# Fitting a helical minibinder to YtxJ

How does a helix cover exposed hydrophobic side chains without stranding the polar groups around them? That is the problem at this site on YtxJ, a bacterial bacillithiol system redox-active protein, where greasy loop and helix residues lie among serines, histidines and arginines. All structures and binding effects here are model predictions, not experimental findings.

The target sequence: MVHSCKTLADFEQLQQNSYHKPVFLFKHSSICPVSSRAWQEFKQFLSANPTYEYWRVLAVEDRALSRQIAEICGVTHQSPQVILFHQGQAIWHQSHLYITSEALLQAVQSLIPSTR

The starting 84-residue binder: DEEKRRILRRFRDYLMRNYFPGQSEEIRELLRGFLRYILEAILNGDEELFEDVLEEMREFLEFMGIDPEGVLRDLRRAWRRYSQ

The two are predicted to dock like this:
């Protein structure tokens, strides 16, 4: 299940949820073939790892929100981009061709060892 | 007309040869994807789509370390010439 991030309140909710489990936010552009490819990788990861929380924001249709998220979380805007939130903070991000199922797995696995 | 479509397809092939000959087939397929949207926007006179995809392509080219100025300038020239 991928939640839609359409407002700042939605973004605040995903940040709050990241205190309970890792939360991934995907910045997606429907007019970008790189984003479409990265989205397939993201969905494959979600299918294999359904217990994390997944959100999507539209970089073109919701440009102002997407840029505001970058300012709030301190991650320079790119599209496509995935940001991993933990305890309310952006702790990892990746962009463009580097968005792969392997990269997503490594990012979330880095949290598990560090919490022990 | 089908003639404009043929001209734009030849233009796409020229852009790929001139600006991206050293890229892997994987990267070239992604670049053709951008060009498809851009040329579709030119065919339909859709300026909003044209500008949005052009910006997305710029961001990708910059990420790849490819200077976007030449290809973007050629695309804007094609917009001015064929988007009517």
């Amino acid at each position: 299940m991928v939640h839609s991030c359409k407002t700042l309140a939605d973004f605040e909710q995903l940040q709050q949820n990241s205190y309970h489990k890792p939360v991934f936010l995907f910045k997606h552009s429907s007019i970008c073939p790189v984003s479409s490819r990265a989205w397939q990788e993201f969905k494959q990861f979600l299918s294999a790892n359904p217990t994390y929380e997944y959100w999507r924001v539209l970089a073109v249709e919701d440009r102002a929100l997407s840029r505001q998220i970058a300012e709030i979380c301190g991650v320079t805007h790119q599209s496509p981009q995935v940001i991993l939130f933990h305890q309310g903070q952006a702790i990892w991000h990746q962009s463009h061709l580097y968005i792969t199922s392997e990269a997503l797995l490594q990012a979330v696995q880095s949290l598990i060892p560090s919490t022990r | 007309d089908e003639e404009k479509r043929r001209i734009l397809r030849r233009f796409r092939d020229y852009l790929m040869r001139n600006y991206f000959p050293g890229q892997s087939e994987e990267i070239r397929e992604l670049l053709r994807g951008f060009l498809r949207y851009i040329l579709e926007a030119i065919l339909n006179g859709d300026e909003e789509l044209f500008e949005d995809v052009l910006e997305e392509m710029r961001e990708f080219l910059e990420f790849m370390g490819i200077d976007p100025e030449g290809v973007l300038r050629d695309l804007r020239r094609a917009w001015r010439r064929y988007s009517q």

The binder meets the target with helices 2 and 3. Each mutant is made from, and compared with, the template, meaning the best design so far. Edited residues are always the binder's.

## F34L + Y37F

Both edits fall on helix 2, where F34 packs against target C32, P33 and V34, and Y37 against target I31. I'd call the pair a predicted loser for binding. The model cannot place this mutant reliably, so its contacts are unknown. Leucine may cover less surface than the ring it replaces, but the lost tyrosine hydroxyl could also matter.

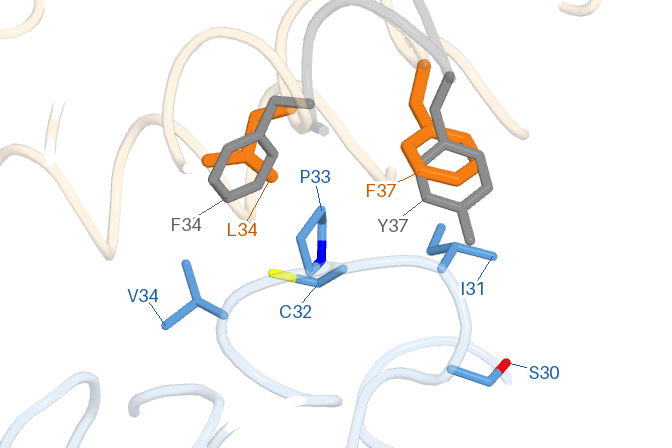
F34L + Y37F beside target S30 to V34, with old side chains gray, new ones orange and target residues blue. In every panel, a dashed line is a polar contact in that particular model; some don't hold up in repeat predictions, and the text doesn't count them.

## F60A + F63L

On helix 3, F60 rests on target V34 and L97, and F63 on target H96 and Y98. Shrinking both appears to impair modelled binding. No dependable pose emerges; I suspect that removing two neighbouring rings leaves too little hydrophobic surface on this face.

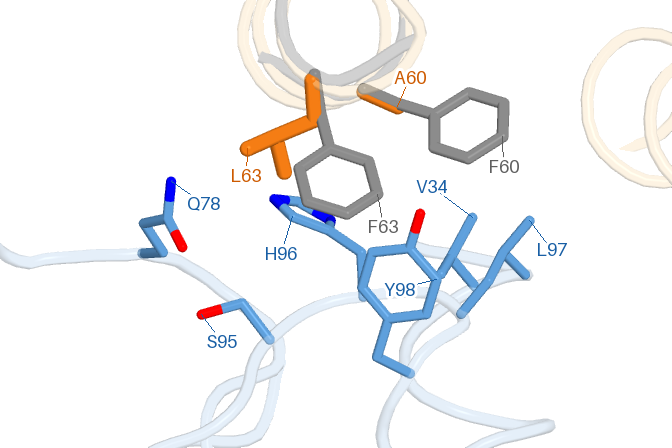
F60A + F63L laid onto the template's pose, near target V34, H96, L97 and Y98.

## L30M + F63H

L30, on helix 2, spans target P33, V34 and L97, while F63 lies against target H96 and Y98. The mutant's predicted grip is looser than before, and its placement is uncertain. Methionine is more flexible than leucine and histidine more polar than phenylalanine, so either could weaken the packing.

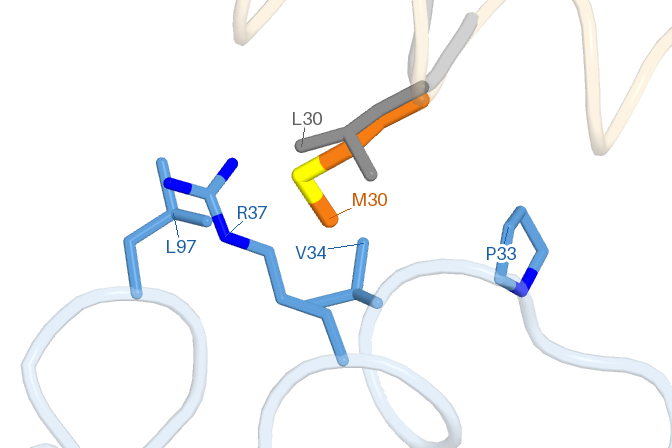
L30M laid onto the template's pose, with target P33, V34, R37 and L97.

## G33L + V53W + F63S

G33 on helix 2 only grazes target P33; on helix 3, V53 contacts target I31 and F63 contacts target H96 and Y98. I'd expect this combination to lose on binding. With no trustworthy pose, I can only guess that leucine and tryptophan crowd places that held small residues.

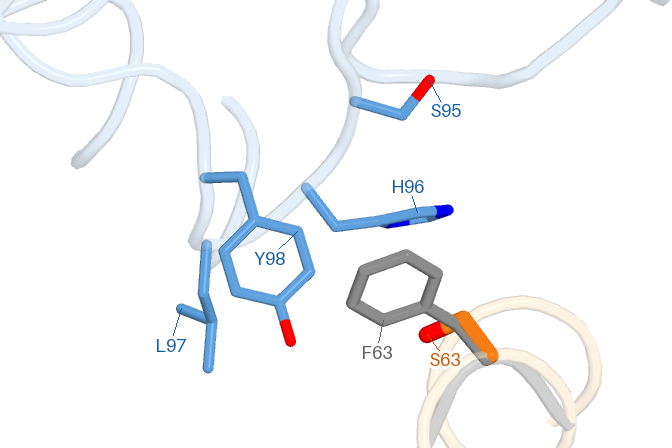
F63S laid onto the template's pose, beside target S95, H96, L97 and Y98.

## L30M + G33S + D52E

L30 covers target P33, V34 and L97, and G33 brushes target P33. D52, on helix 3, touches target I31 and forms a salt bridge with target R63. These modest edits appear to impair predicted binding, and the pose is unresolved. L30M has now featured in two weaker mutants, which is suggestive, though it is never tested alone.

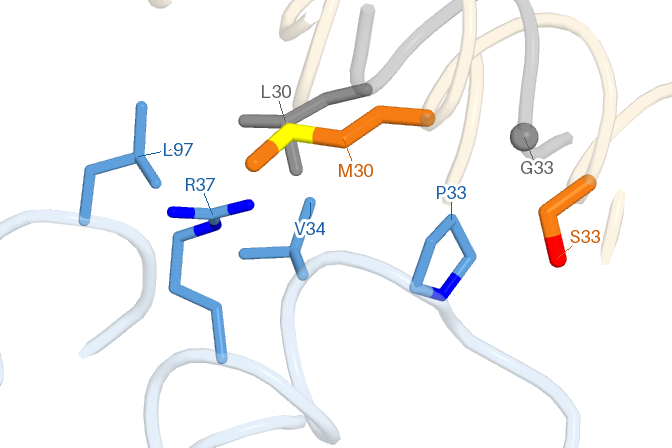
L30M + G33S near target P33, V34, R37 and L97.

## E59T + F63S

E59 on helix 3 pairs with target R67, and F63, a turn along, packs against target H96 and Y98. The computed grip is about as tight as before, so the template stays.

T59 hydrogen-bonds to target H96, and S63 makes a backbone hydrogen bond with target Y98. Elsewhere, binder Y37 bonds to the backbone of target S30, binder E48 pairs with target R63, and binder L49 reaches target I31. These gains plausibly offset the lost ring and salt bridge, so F63 is replaceable in at least one setting.

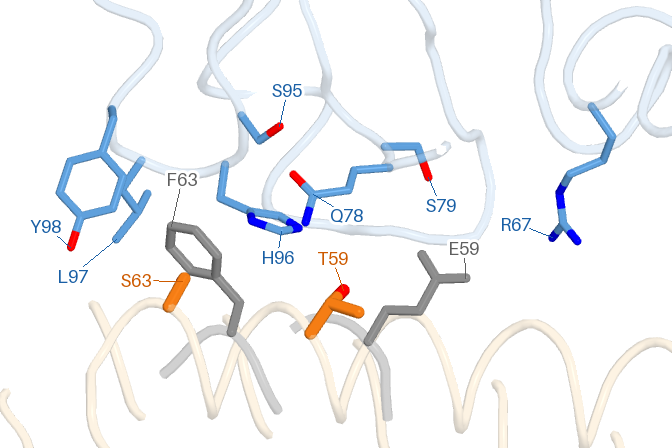
E59T + F63S among target R67, Q78, S79 and S95 to Y98.

## L30F + F34L + F60Y

All three original residues touch target V34. L30 also contacts target P33 and L97, F34 target C32 and P33, and F60 target L97. I'd call this reshuffle a loser for predicted binding. The model settles on no convincing pose. The new residues are still largely hydrophobic, which suggests that shape matters here, although burying a tyrosine hydroxyl could also be costly.

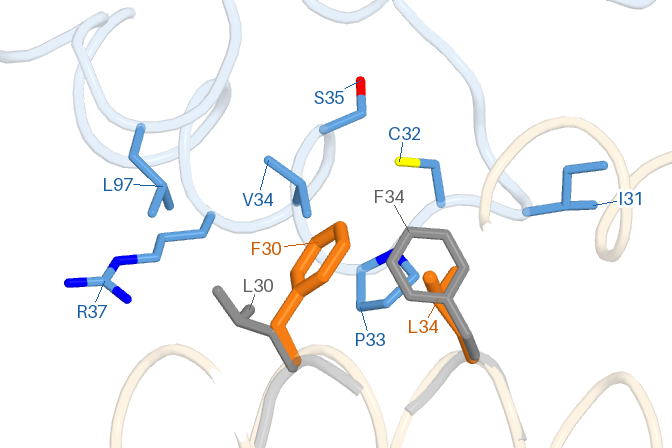
L30F + F34L laid onto the template's pose, with target I31 to S35, R37 and L97.

## V53Y + F63L

V53 sits against target I31, and F63 against target H96 and Y98. This pair appears to impair binding in the model, again without a reliable placement. As with tryptophan earlier, a large ring at binder position 53 may not fit, but both mutants also change F63.

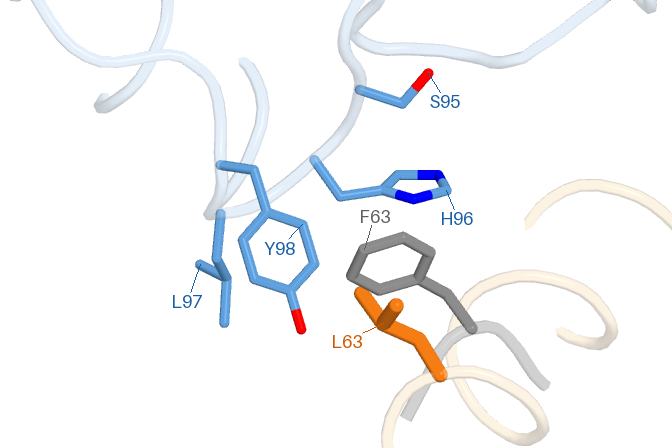
F63L beside target S95, H96, L97 and Y98.

## D52Q + E56Q + F63L

D52 and E56 on helix 3 both touch target I31, D52 also pairs with target R63, and F63 packs on target H96 and Y98. The expected grip is looser than before. The pose is too uncertain to read. Glutamine cannot form the salt bridge that D52 makes, but the recurring F63L is an equally fair suspect.

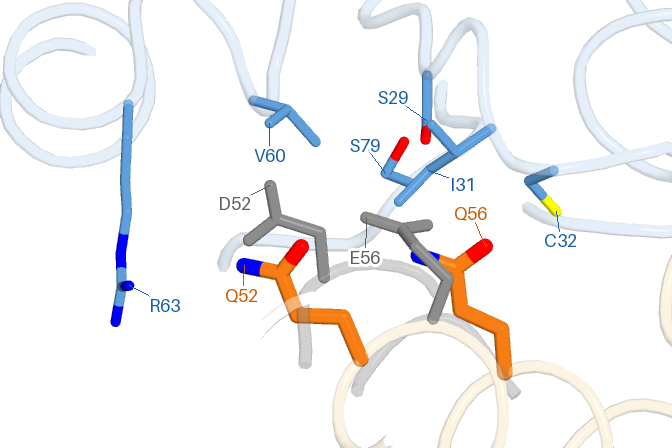
D52Q + E56Q near target S29, I31, C32, V60, R63 and S79.

## I27F + Y37N + E69D

On helix 2, I27 just reaches target L97 and Y37 leans on target I31. E69, on helix 4, makes no lasting target contact. I'd call this a winner for predicted binding by a wide margin, and all three edits enter the template.

F27 now packs properly against target L97, while N37 hydrogen-bonds to the backbone of target I31. D69 stays off the interface. The larger ring probably closes a gap, and the short amide suits an exposed loop backbone, but I cannot divide the credit.

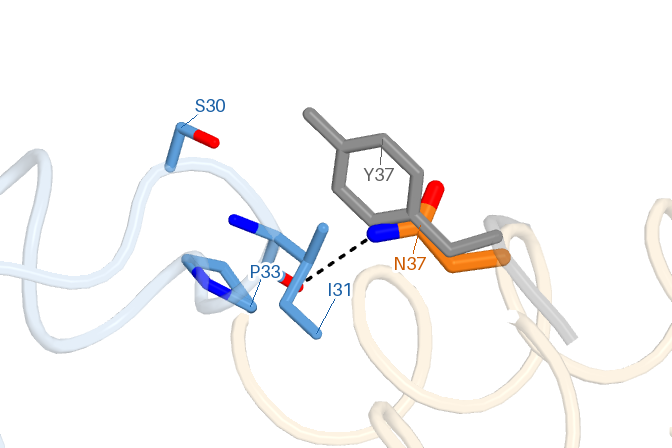
Y37N beside target S30, I31 and P33.

## E2S + E26L + E56D

In the new template, E2 on helix 1 has no steady contact, E26 on helix 2 packs and forms a salt bridge with target R37, and E56 lies on target I31 and C32. The edits appear to impair computed binding.

S2 remains uninvolved, and L26 touches target R37 without the charge pairing. D56 hydrogen-bonds to target S29 and keeps C32 but leaves I31, while binder F63 loses its contact with target Q78. The new bond apparently fails to cover the combined losses.

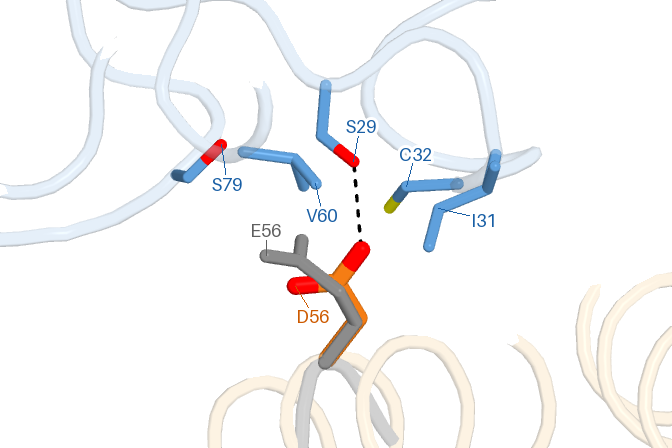
E56D with target S29, I31, C32, V60 and S79.

## F60S + M64D

F60 now contacts target V34, H96 and L97, and M64, a turn further along helix 3, also touches target L97. The mutant's predicted grip is far looser than before. No credible pose remains. A hydroxyl and a carboxylate would be expensive to bury against valine and leucine, which is the likely trouble.

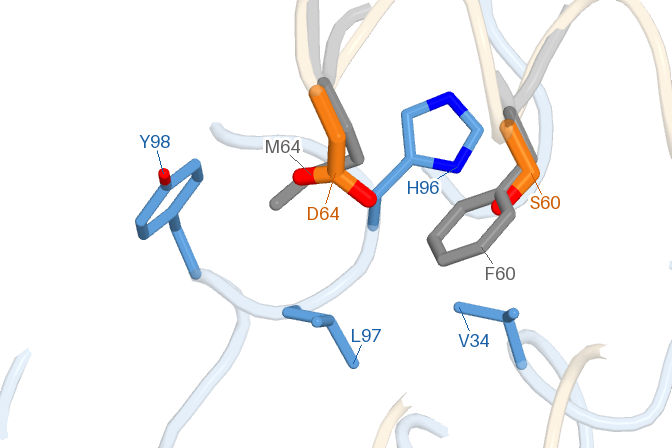
F60S + M64D laid onto the template's pose, near target V34, H96, L97 and Y98.

## E59Q + F60L

In this template E59 only skims target H77, Q78, S79 and H96, whereas F60 packs on target V34, H96 and L97. I'd call the pair a heavy loser for modelled binding.

Q59 keeps the same glancing contacts, and L60 holds target V34 and H96 but no longer reaches L97. That points to the missing ring, in line with the other F60 replacements, though the lost charge at binder position 59 may contribute.

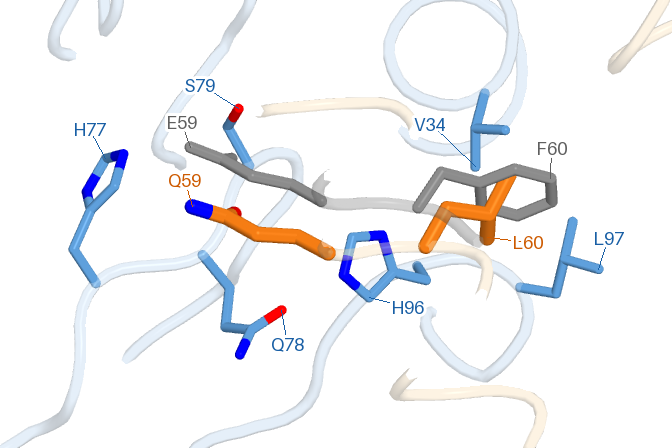
E59Q + F60L among target V34, H77, Q78, S79, H96 and L97.

## L30R + F60S + M64F

L30, F60 and M64 converge on target L97; L30 also covers target P33 and V34, and F60 target V34 and H96. These edits appear to impair predicted binding severely. The model offers no firm pose. Arginine brings positive charge to a greasy patch beside target R37, and a ring at binder position 64 seemingly cannot make up for that and the loss of F60.

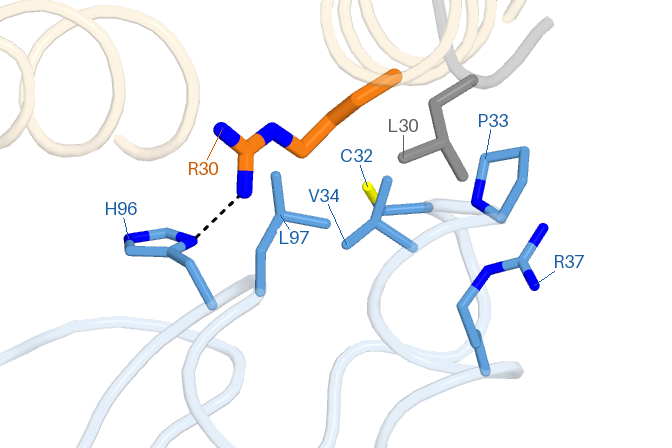
L30R near target C32, P33, V34, R37, H96 and L97.

## E26A + E56A

This mutant trims E26, which pairs with target R37, and E56, which packs on target I31 and C32. Its modelled grip is essentially no tighter or looser than before, and the template is unchanged.

A26 has no persistent contact, and A56 scarcely meets target C32. Neither glutamate seems to contribute much overall, perhaps because their contacts barely repay the cost of shedding water. Losing these contacts is therefore unlikely to explain the E2S + E26L + E56D result by itself.

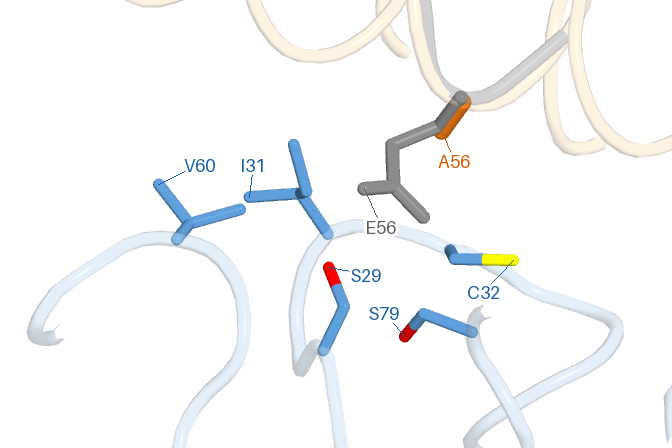
E56A beside target S29, I31, C32, V60 and S79.

## V53L + E59N + F63H

V53 touches target I31, E59 skims target H77, Q78, S79 and H96, and F63 packs against target Q78, S95, H96 and Y98. I'd expect this one to be a loser for binding, and by a lot.

L53 keeps target I31, and N59 brushes target H77 and H96. H63 packs on target S95 and Y98 and hydrogen-bonds to H96. Binder D52 gains packing on target R63, and binder E55 a salt bridge to target R67. However, binder F34 comes off target P33 and V34, and binder E56 off target I31. I infer a shift that trades central packing for peripheral polar contacts.

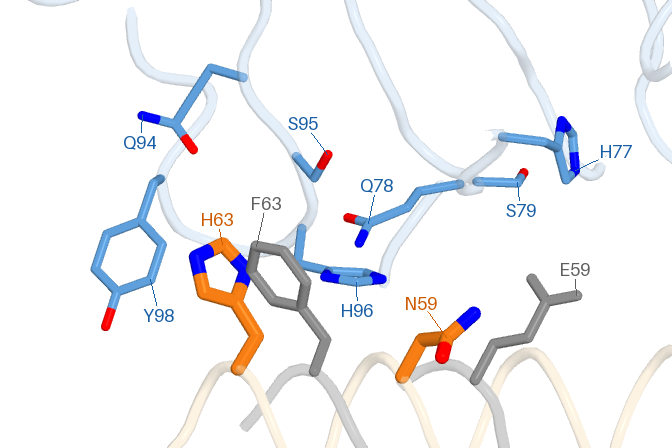
E59N + F63H among target H77 to S79, Q94 to H96 and Y98.

## E26D + E56H

E26 packs and pairs with target R37, while E56 rests on target I31 and C32. The edits appear to improve predicted binding greatly, and both join the template.

D26 retains the salt bridge. H56 hydrogen-bonds to target S29 and packs against S29, I31 and C32. Binder L30 also reaches target R37, and binder E55 pairs with target R63 and R67. Histidine plausibly supplies both a hydrogen bond and broad loop coverage, a combination that aspartate and alanine lack, although D26 may share the credit.

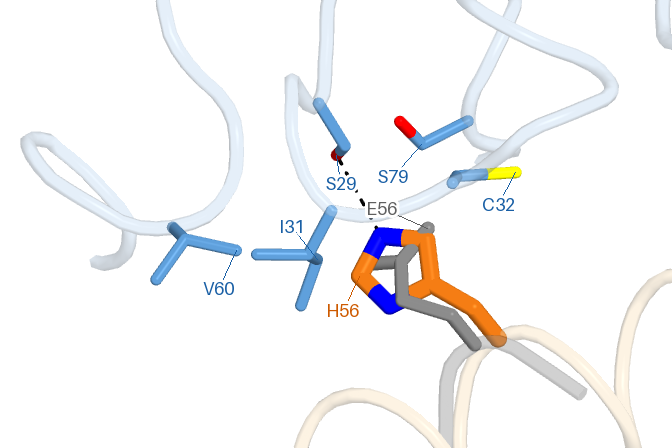
E56H with target S29, I31, C32, V60 and S79.

## What this target wants

The best design carries E26D + I27F + Y37N + E56H + E69D. It is predicted to bind far better than the start, with a confidently modelled interface.

Its sequence: DEEKRRILRRFRDYLMRNYFPGQSEDFRELLRGFLRNILEAILNGDEELFEDVLEHMREFLEFMGIDPDGVLRDLRRAWRRYSQ

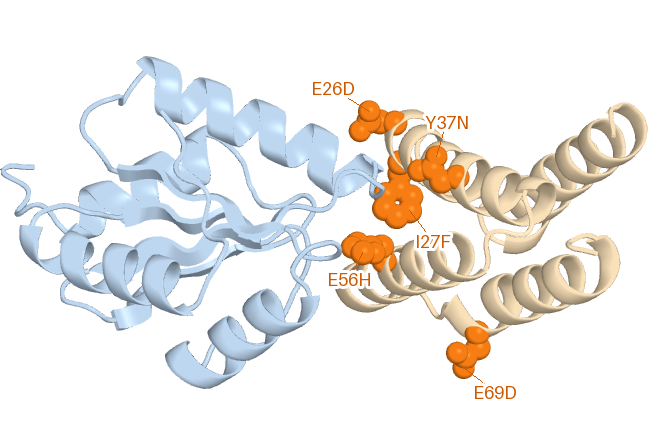
The final complex, with the target pale blue, the binder pale orange and side chains that differ from the start as orange spheres.

The predictions favor a closely fitted hydrophobic centre. Binder L30 and F34 cover target P33 and V34, while binder F27, L30, F60 and M64 surround target L97. Along the target's S29 to C32 loop, they favor a compact V53 against I31, N37 bonding to the backbone, and H56 both bonding and packing. Binder F63 suits target H96 and Y98, though serine is tolerated alongside E59T.

At the rim, binder D26 faces target R37, and binder D52, E55 and E59 face target R63 and R67. These acids complement the site, but the salt bridges from positions 26 and 59 can each be lost with little predicted change.

Since every edit comes with others, the cautions rest on patterns. The predictions argue against replacing binder L30, F34 or F60, enlarging V53, putting charge into the hydrophobic centre, or gaining polar contacts at the expense of central packing.